An arginine near the end of a helix was the most distinctive residue of the site on the target, a DUF4404 family protein from Methylococcales. With a lysine two turns earlier, it formed a positively charged patch beside a small nonpolar surface. The binder was a nanobody (VHH), and residues are numbered sequentially along each chain rather than by an antibody scheme. All structures and binding effects described here were predicted by computation, and none was measured.

Target sequence: MIQDTIVKINALIERADRLTSEQRRQLLDLIAQLQRDIQLIETVDHEQAQSVAVLAKLASHEYLRAEQNPELIAMAEKGLALAIEDYEESHPKLYQTLQSLCIALRGLGV

Starting nanobody: EVQLQESGGGLVQAGGSLRLSCAASGRTISSYDTGWFRQAPGKEREFVAEIEGGSGRTYYADSVKGRFTISRDNAKNTVYLQMNSLKPEDTAVYYCAADDFYSPSPIYWGQGTQVTVSS

The predicted pose of the binder on its target:
């Protein structure tokens, strides 16, 4: 279920050694917002809500893993961009939350 | 399908130690991300510690680093959490969890074991 996917994303954030306390809090807050945004979509389109949650998990994993793979990051970003491409007009809060998540993840290690 | 059974919880004074066990059945868990989460009354379930599948790399929440140690015995298909220097804020129900990250399957959860740390 989508709840387990959110739990796993939080675990990925909490286990990542290179995050500062501030970065970890920022990411955890974004995932809490993502969960709320996905719940709104789940009531009208469960399959899309699940796709977004799974893609967010994969993106978080590839950004947060100890040894990053640039090709896997590029694929994860493209997948997430495609998944939210149709959402900019129909689900603007979810779109904004996912953009904020990607921005926060890209800022790690900079 | 994986079934998880926790044991080793109980009441302990602050500064004390407990060792939790999570015995898995149904499938070998050595390739699963397997670990521990906890939930205190009125709070959301939070990450405690995990062993990554395959690599065996261990991870800890900041609040337990240096005090808790996670380990895995592949021969017994069991994951352990050694909890030292326990504090009242460690009081929670502790859940074992196993996740095959690349499978669409859910996270497998144990039933939970209560840990209570008294001052």
């Amino acid at each position: 279920m989508i709840q387990d996917t959110i739990v796993k994303i939080n675990a990925l954030i909490e286990r990542a050694d290179r995050l500062t306390s501030e970065q970890r809090r920022q990411l955890l807050d974004l995932i809490a917002q993502l969960q709320r945004d996905i719940q709104l979509i789940e009531t009208v389109d469960h399959e899309q809500a699940q796709s977004v949650a799974v893609l967010a998990k994969l993106a978080s994993h590839e950004y947060l893993r100890a040894e990053q793979n640039p090709e896997l990051i590029a694929m994860a970003e493209k997948g997430l961009a495609l998944a939210i491409e149709d959402y900019e007009e129909s689900h603007p809060k979810l779109y904004q939350t996912l953009q904020s998540l990607c921005i926060a993840l890209r800022g790690l290690g900079v | 399908e994986v079934q998880l059974q926790e044991s080793g919880g109980g009441l302990v004074q602050a500064g004390g130690s407990l060792r939790l066990s999570c015995a898995a059945s149904g499938r070998t868990i050595s390739s699963y991300d397997t670990g521990w989460f906890r939930q205190a009354p009125g709070k959301e379930r939070e990450f405690v510690a995990e062993i990554e599948g395959g690599s065996g790399r261990t991870y800890y929440a900041d609040s337990v680093k240096g005090r808790f140690t996670i380990s895995r015995d592949n021969a017994k298909n069991t994951v352990y959490l050694q909890m030292n220097s326990l504090k009242p804020e460690d009081t929670a129900v502790y859940y074992c969890a196993a996740d095959d990250f690349y499978s669409p399957s859910p996270i497998y959860w144990g039933q939970g074991t209560q840990v209570t740390v008294s001052s």

In the starting model, binder Asp33 (CDR1) and Glu50 (CDR2) formed salt bridges with these residues, target Arg15 and Lys8. The binder's framework residues Phe37, Phe47 and Trp109 covered the adjoining helix surface around target Val7 and Ala11. Each candidate was made from the best design so far, called the parent sequence, and compared with it.

The edit F101I, in CDR3, was predicted to be beneficial and was carried forward. Phenylalanine had lain against target Lys8, Lys57, Leu58 and His61, whereas the smaller isoleucine touched only Lys8 and His61. Binder Asp99 switched its salt bridge from target Lys8 to Lys57, while binder Asp33 gained packing against target Lys8, and binder Arg57 against target Ala66. A more compact side chain may have let the surrounding residues settle more favorably.

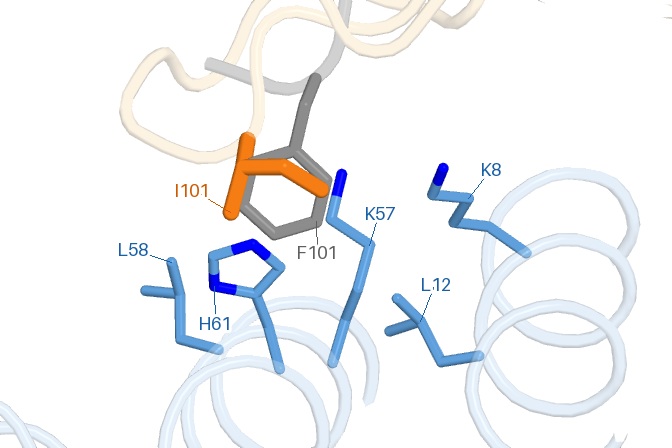
F101I is shown with the old side chain in gray, the new one in orange and target Lys8, Leu12, Lys57, Leu58 and His61 in blue. In every panel, a dashed line is a polar contact in that particular model; the text follows the consensus of the predictions, so the two can differ.

With T58L in CDR2 and S105G in CDR3, the modelled interface improved, and both edits entered the parent sequence. Neither position made a lasting contact with the target before or after, although binder Trp109 gained packing against target Asp4. The contacts did not clearly explain the gain, and neither edit could be credited alone.

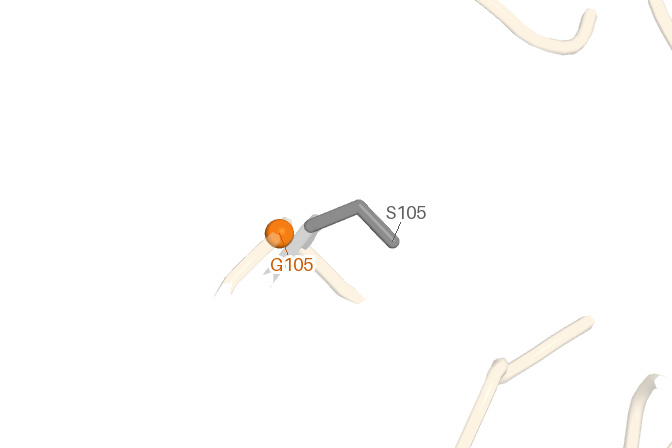
S105G is shown, with no target residue near enough to be drawn.

A candidate combining the CDR3 edits D99E and I101Y was predicted to bind much more weakly. Glu99 paired with target Lys8 as well as Lys57, and Tyr101 kept the contact with target His61 while adding a hydrogen bond to target Arg65. However, binder Asp33 stopped packing against target Lys8, binder Tyr102 left target Leu58, and binder Lys65 lost its salt bridge to target Asp17. The larger side chains may have made their new contacts at the expense of the fit elsewhere.

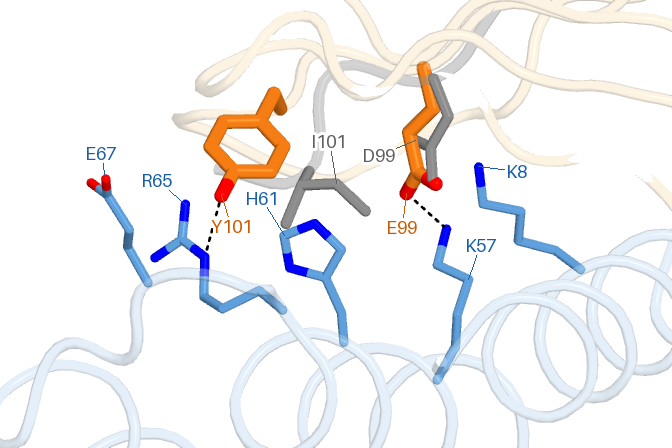
D99E and I101Y are shown near target Lys8, Lys57, His61, Arg65 and Glu67, with the old binder laid onto the new pose.

D33M, in CDR1, was predicted to be strongly deleterious. The aspartate had formed salt bridges with target Lys8 and Arg15, and with methionine in its place the binder could not be positioned reliably. An uncharged side chain probably left these neighboring positive charges without enough compensation.

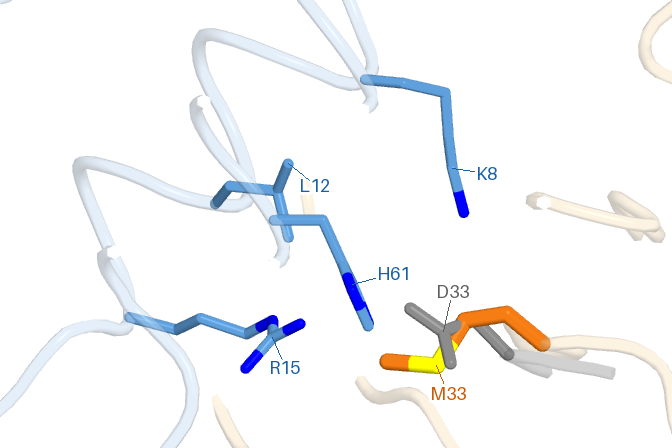
D33M is shown with target Lys8, Leu12, Arg15 and His61.

When E50Q and R57M were made together in CDR2, the modelled interface deteriorated. Glu50 had paired with target Lys8 and Arg15, whereas the neutral glutamine offered only a hydrogen bond to Arg15. Met57 kept the arginine's contact with target Ala66 and also reached target Glu67. The binder shifted, gaining contacts around target Arg65 and Ala66, while its Asp33 parted from target Lys8 and its Phe37 from target Val7. The lost negative charge was a plausible cause, although the edits were not tested separately.

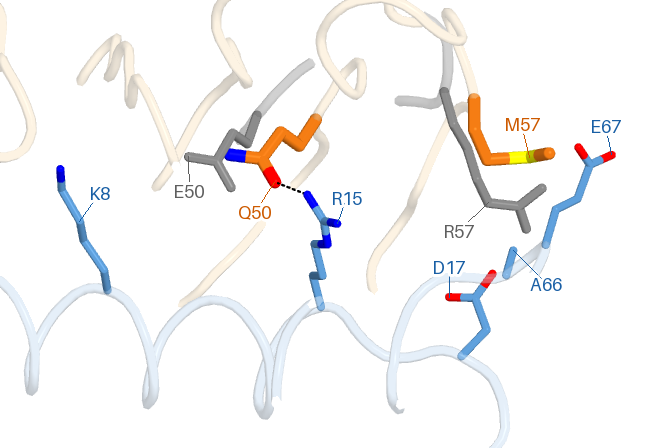
E50Q and R57M are shown with target Lys8, Arg15, Asp17, Ala66 and Glu67.

The CDR3 edit D99L gave a candidate predicted to bind far more weakly. Aspartate had formed a salt bridge with target Lys57, whereas leucine only grazed target Lys8. The binder moved, separating its Asp33 from target Lys8 and its Phe37 from target Ala11, and new contacts elsewhere did not compensate. A nonpolar side chain appeared poorly suited to a position so close to the target's lysines.

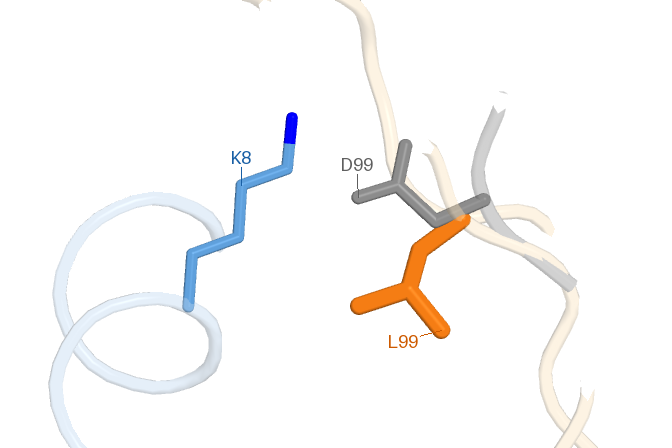
D99L is shown beside target Lys8, with the old binder superimposed on the new pose.

Together, E50T in CDR2 and I101W in CDR3 were predicted to be highly deleterious. In the parent sequence, Glu50 had bridged target Lys8 and Arg15 and Ile101 had rested on target His61, but the candidate yielded no dependable binding arrangement. The missing charge, the bulk of tryptophan or both could have been responsible.

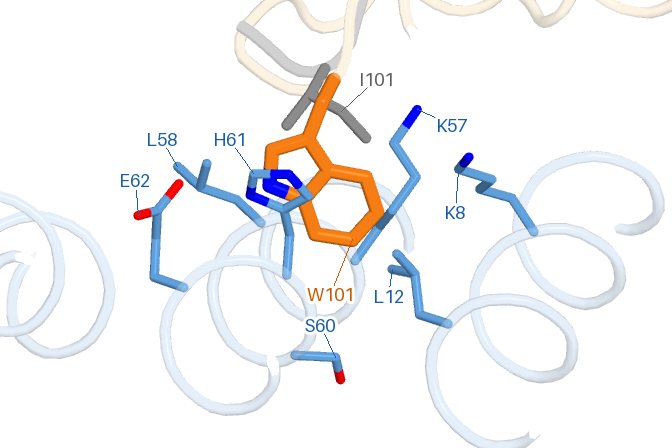
I101W is shown among target residues including Lys8, Lys57, Leu58 and His61, with the variant laid onto the earlier design's pose.

The proline edits Y59P in CDR2 and I107P in CDR3 caused the modelled interface to deteriorate. Each proline kept its predecessor's packing, Pro59 against target Arg15 and Pro107 against target Asp4 and Lys8. Despite some gains elsewhere, binder Trp109 lost its hydrogen bond to target Asp4, binder Arg57 its contact with target Ala66, and binder Lys65 its salt bridge to target Asp17. Proline restricts the backbone and lacks an amide hydrogen, so either edit may have displaced its neighbors.

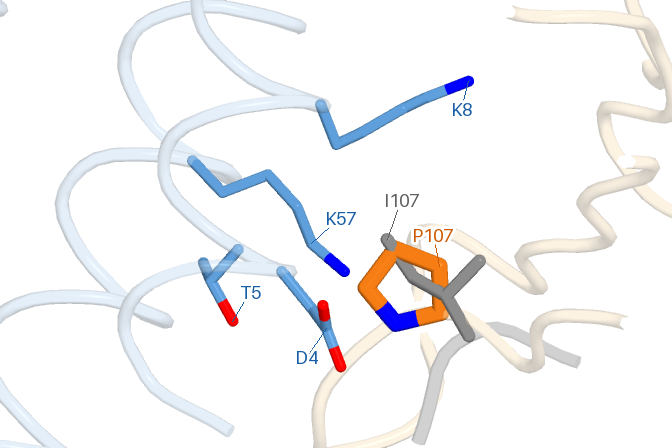
I107P is shown with target Asp4, Thr5, Lys8 and Lys57.

With Y59V alone, the nanobody was predicted to bind more weakly. Valine still lay against target Arg15, and binder Glu52 and Tyr102 gained some packing, but binder Arg57 again lost touch with target Ala66. Simply reaching Arg15 was evidently not all that the tyrosine contributed.

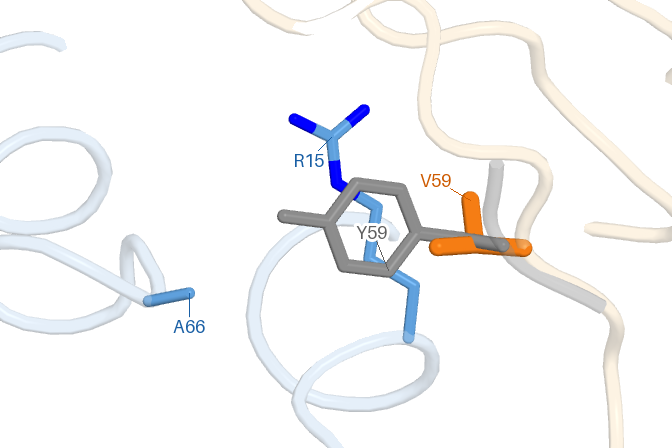
Y59V is shown with target Arg15 and Ala66.

P106I, in CDR3, was predicted to be neutral, and the parent sequence was retained. Proline had rested against target Met1, which isoleucine only brushed, while binder Asp99 gained packing against target Lys8. The contact with the very start of the target chain seemed to matter little.

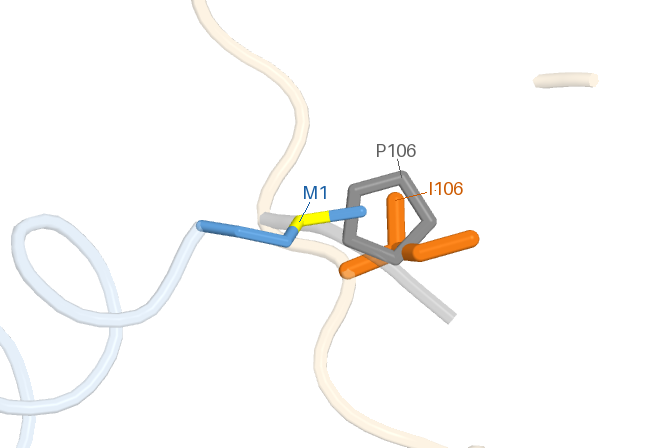
P106I is shown next to target Met1.

The edit Y59F was predicted to be deleterious. Phenylalanine, which lacks only the tyrosine hydroxyl, preserved the packing against target Arg15, yet binder Arg57 lost target Ala66, as it had in the proline and valine candidates. The hydroxyl may have helped to position this part of CDR2, although no steady hydrogen bond from it to the target appeared in the parent model.

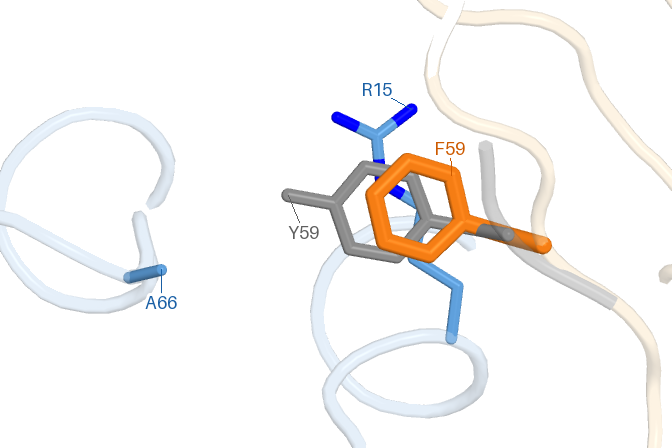
Y59F is shown with target Arg15 and Ala66.

After the CDR3 edit Y102K, the modelled interface deteriorated. Tyrosine had packed against target Leu58 and Glu62 and formed hydrogen bonds with target Glu62 and Arg65. Lysine held no consistent contact, even though it could in principle have paired with the glutamate. This mixed surface appeared to suit a rigid ring with a polar tip better than a flexible, charged chain.

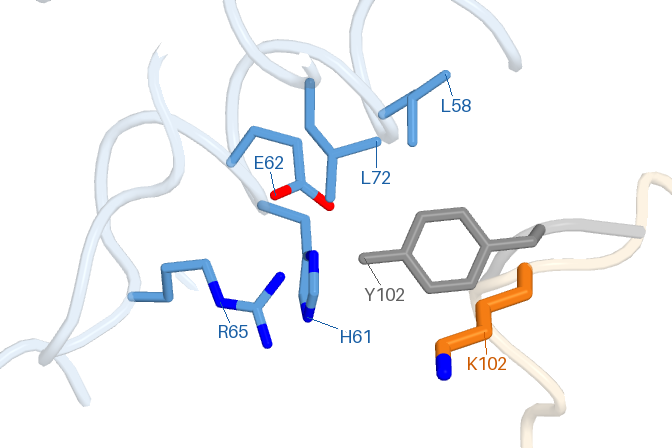
Y102K is shown with target Leu58, His61, Glu62, Arg65 and Leu72.

The candidate carrying D100L and I101A in CDR3 was predicted to bind much more weakly. Asp100 had made no stable contact, and leucine there scarcely reached target Lys57. Ala101 formed a backbone hydrogen bond with that lysine but gave up the isoleucine's packing against target His61, and binder Trp109 no longer packed against target Asp4. Alanine may have been too small for the space, though its effect could not be separated from that of the leucine.

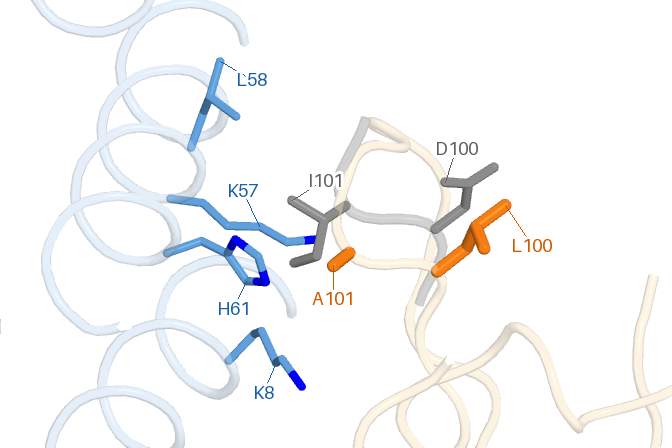
D100L and I101A are shown with target Lys8, Lys57, Leu58 and His61.

With D33E in CDR1, the nanobody was predicted to bind more tightly, and this candidate became the parent sequence. Glutamate kept the salt bridges to target Lys8 and Arg15 and the packing against Lys8, and it added a hydrogen bond to target His61. Binder Glu52 also gained packing and a salt bridge with target Arg65. The extra methylene group probably let the carboxylate reach the histidine without leaving its original partners.

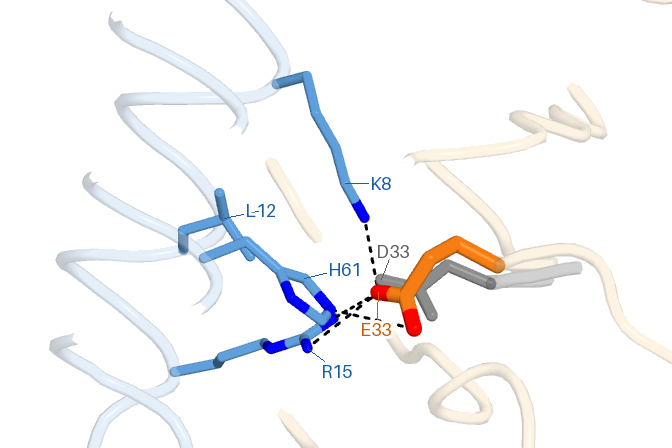
D33E is shown with target Lys8, Leu12, Arg15 and His61.

Pairing E33L in CDR1 with Y59T in CDR2 was predicted to be strongly deleterious. Glu33 had engaged target Lys8, Arg15 and His61, and Tyr59 had lain against Arg15. Without them, no trustworthy placement of the binder emerged. The result resembled that of D33M and was consistent with a need for negative charge at position 33, but Y59T may also have contributed.

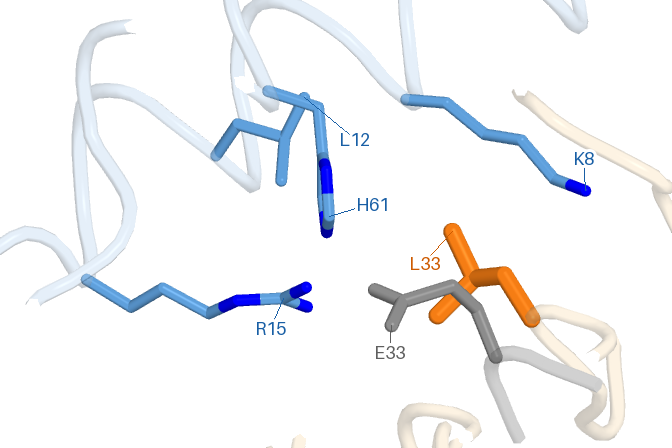
E33L is shown with target Lys8, Leu12, Arg15 and His61.

The single edit E33Y made the modelled interface deteriorate sharply. It removed the carboxylate that had linked target Lys8, Arg15 and His61, and the binder's position became uncertain. Tyrosine can form hydrogen bonds, but it is bulky and uncharged and presumably could not replace an acid in this patch.

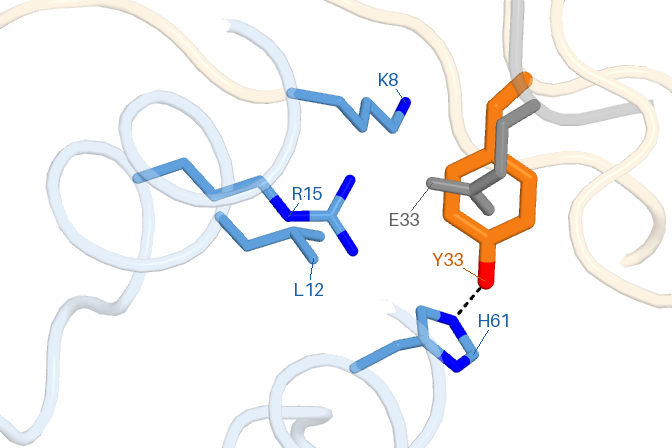
E33Y is shown with target Lys8, Leu12, Arg15 and His61.

The best design overall was the D33E candidate, which also carried F101I, T58L and S105G. It was predicted to bind far more tightly than the starting nanobody, and its interface was modelled with confidence.

Final nanobody: EVQLQESGGGLVQAGGSLRLSCAASGRTISSYETGWFRQAPGKEREFVAEIEGGSGRLYYADSVKGRFTISRDNAKNTVYLQMNSLKPEDTAVYYCAADDIYSPGPIYWGQGTQVTVSS

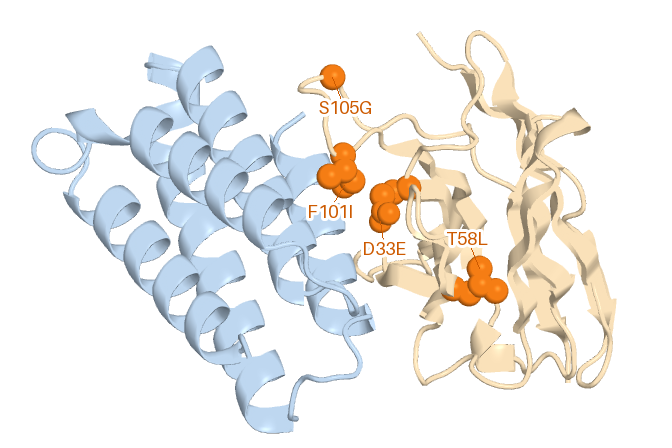
The whole final complex is shown with the target in pale blue, the binder in pale orange and the side chains that differ from the start as orange spheres.

Overall, the predictions favored a binder that met the target's positive charges with acids. Binder Glu33 and Glu50 faced target Lys8 and Arg15, binder Glu52 joined target Arg15 and Arg65, and binder Asp99 paired with target Lys57. The evidence was clearest at position 33, where glutamate was preferred to aspartate and every candidate with an uncharged residue fared far worse.

Around these charges, the predictions favored a medium-sized nonpolar residue, isoleucine, at binder position 101 against target His61. They also favored tyrosine at position 59 against target Arg15 and at position 102 against target Leu58 and Glu62. Binder Phe37, Phe47, Ile107 and Trp109 supplied packing along the target helix from Asp4 to Arg15, although none was edited alone. The changes to avoid were removing the charge at binder position 33 or 99 and replacing either tyrosine with the residues tried. On the weaker evidence of paired edits, the predictions also disfavored a neutral residue at 50, a very large or very small one at 101, and prolines at 59 and 107.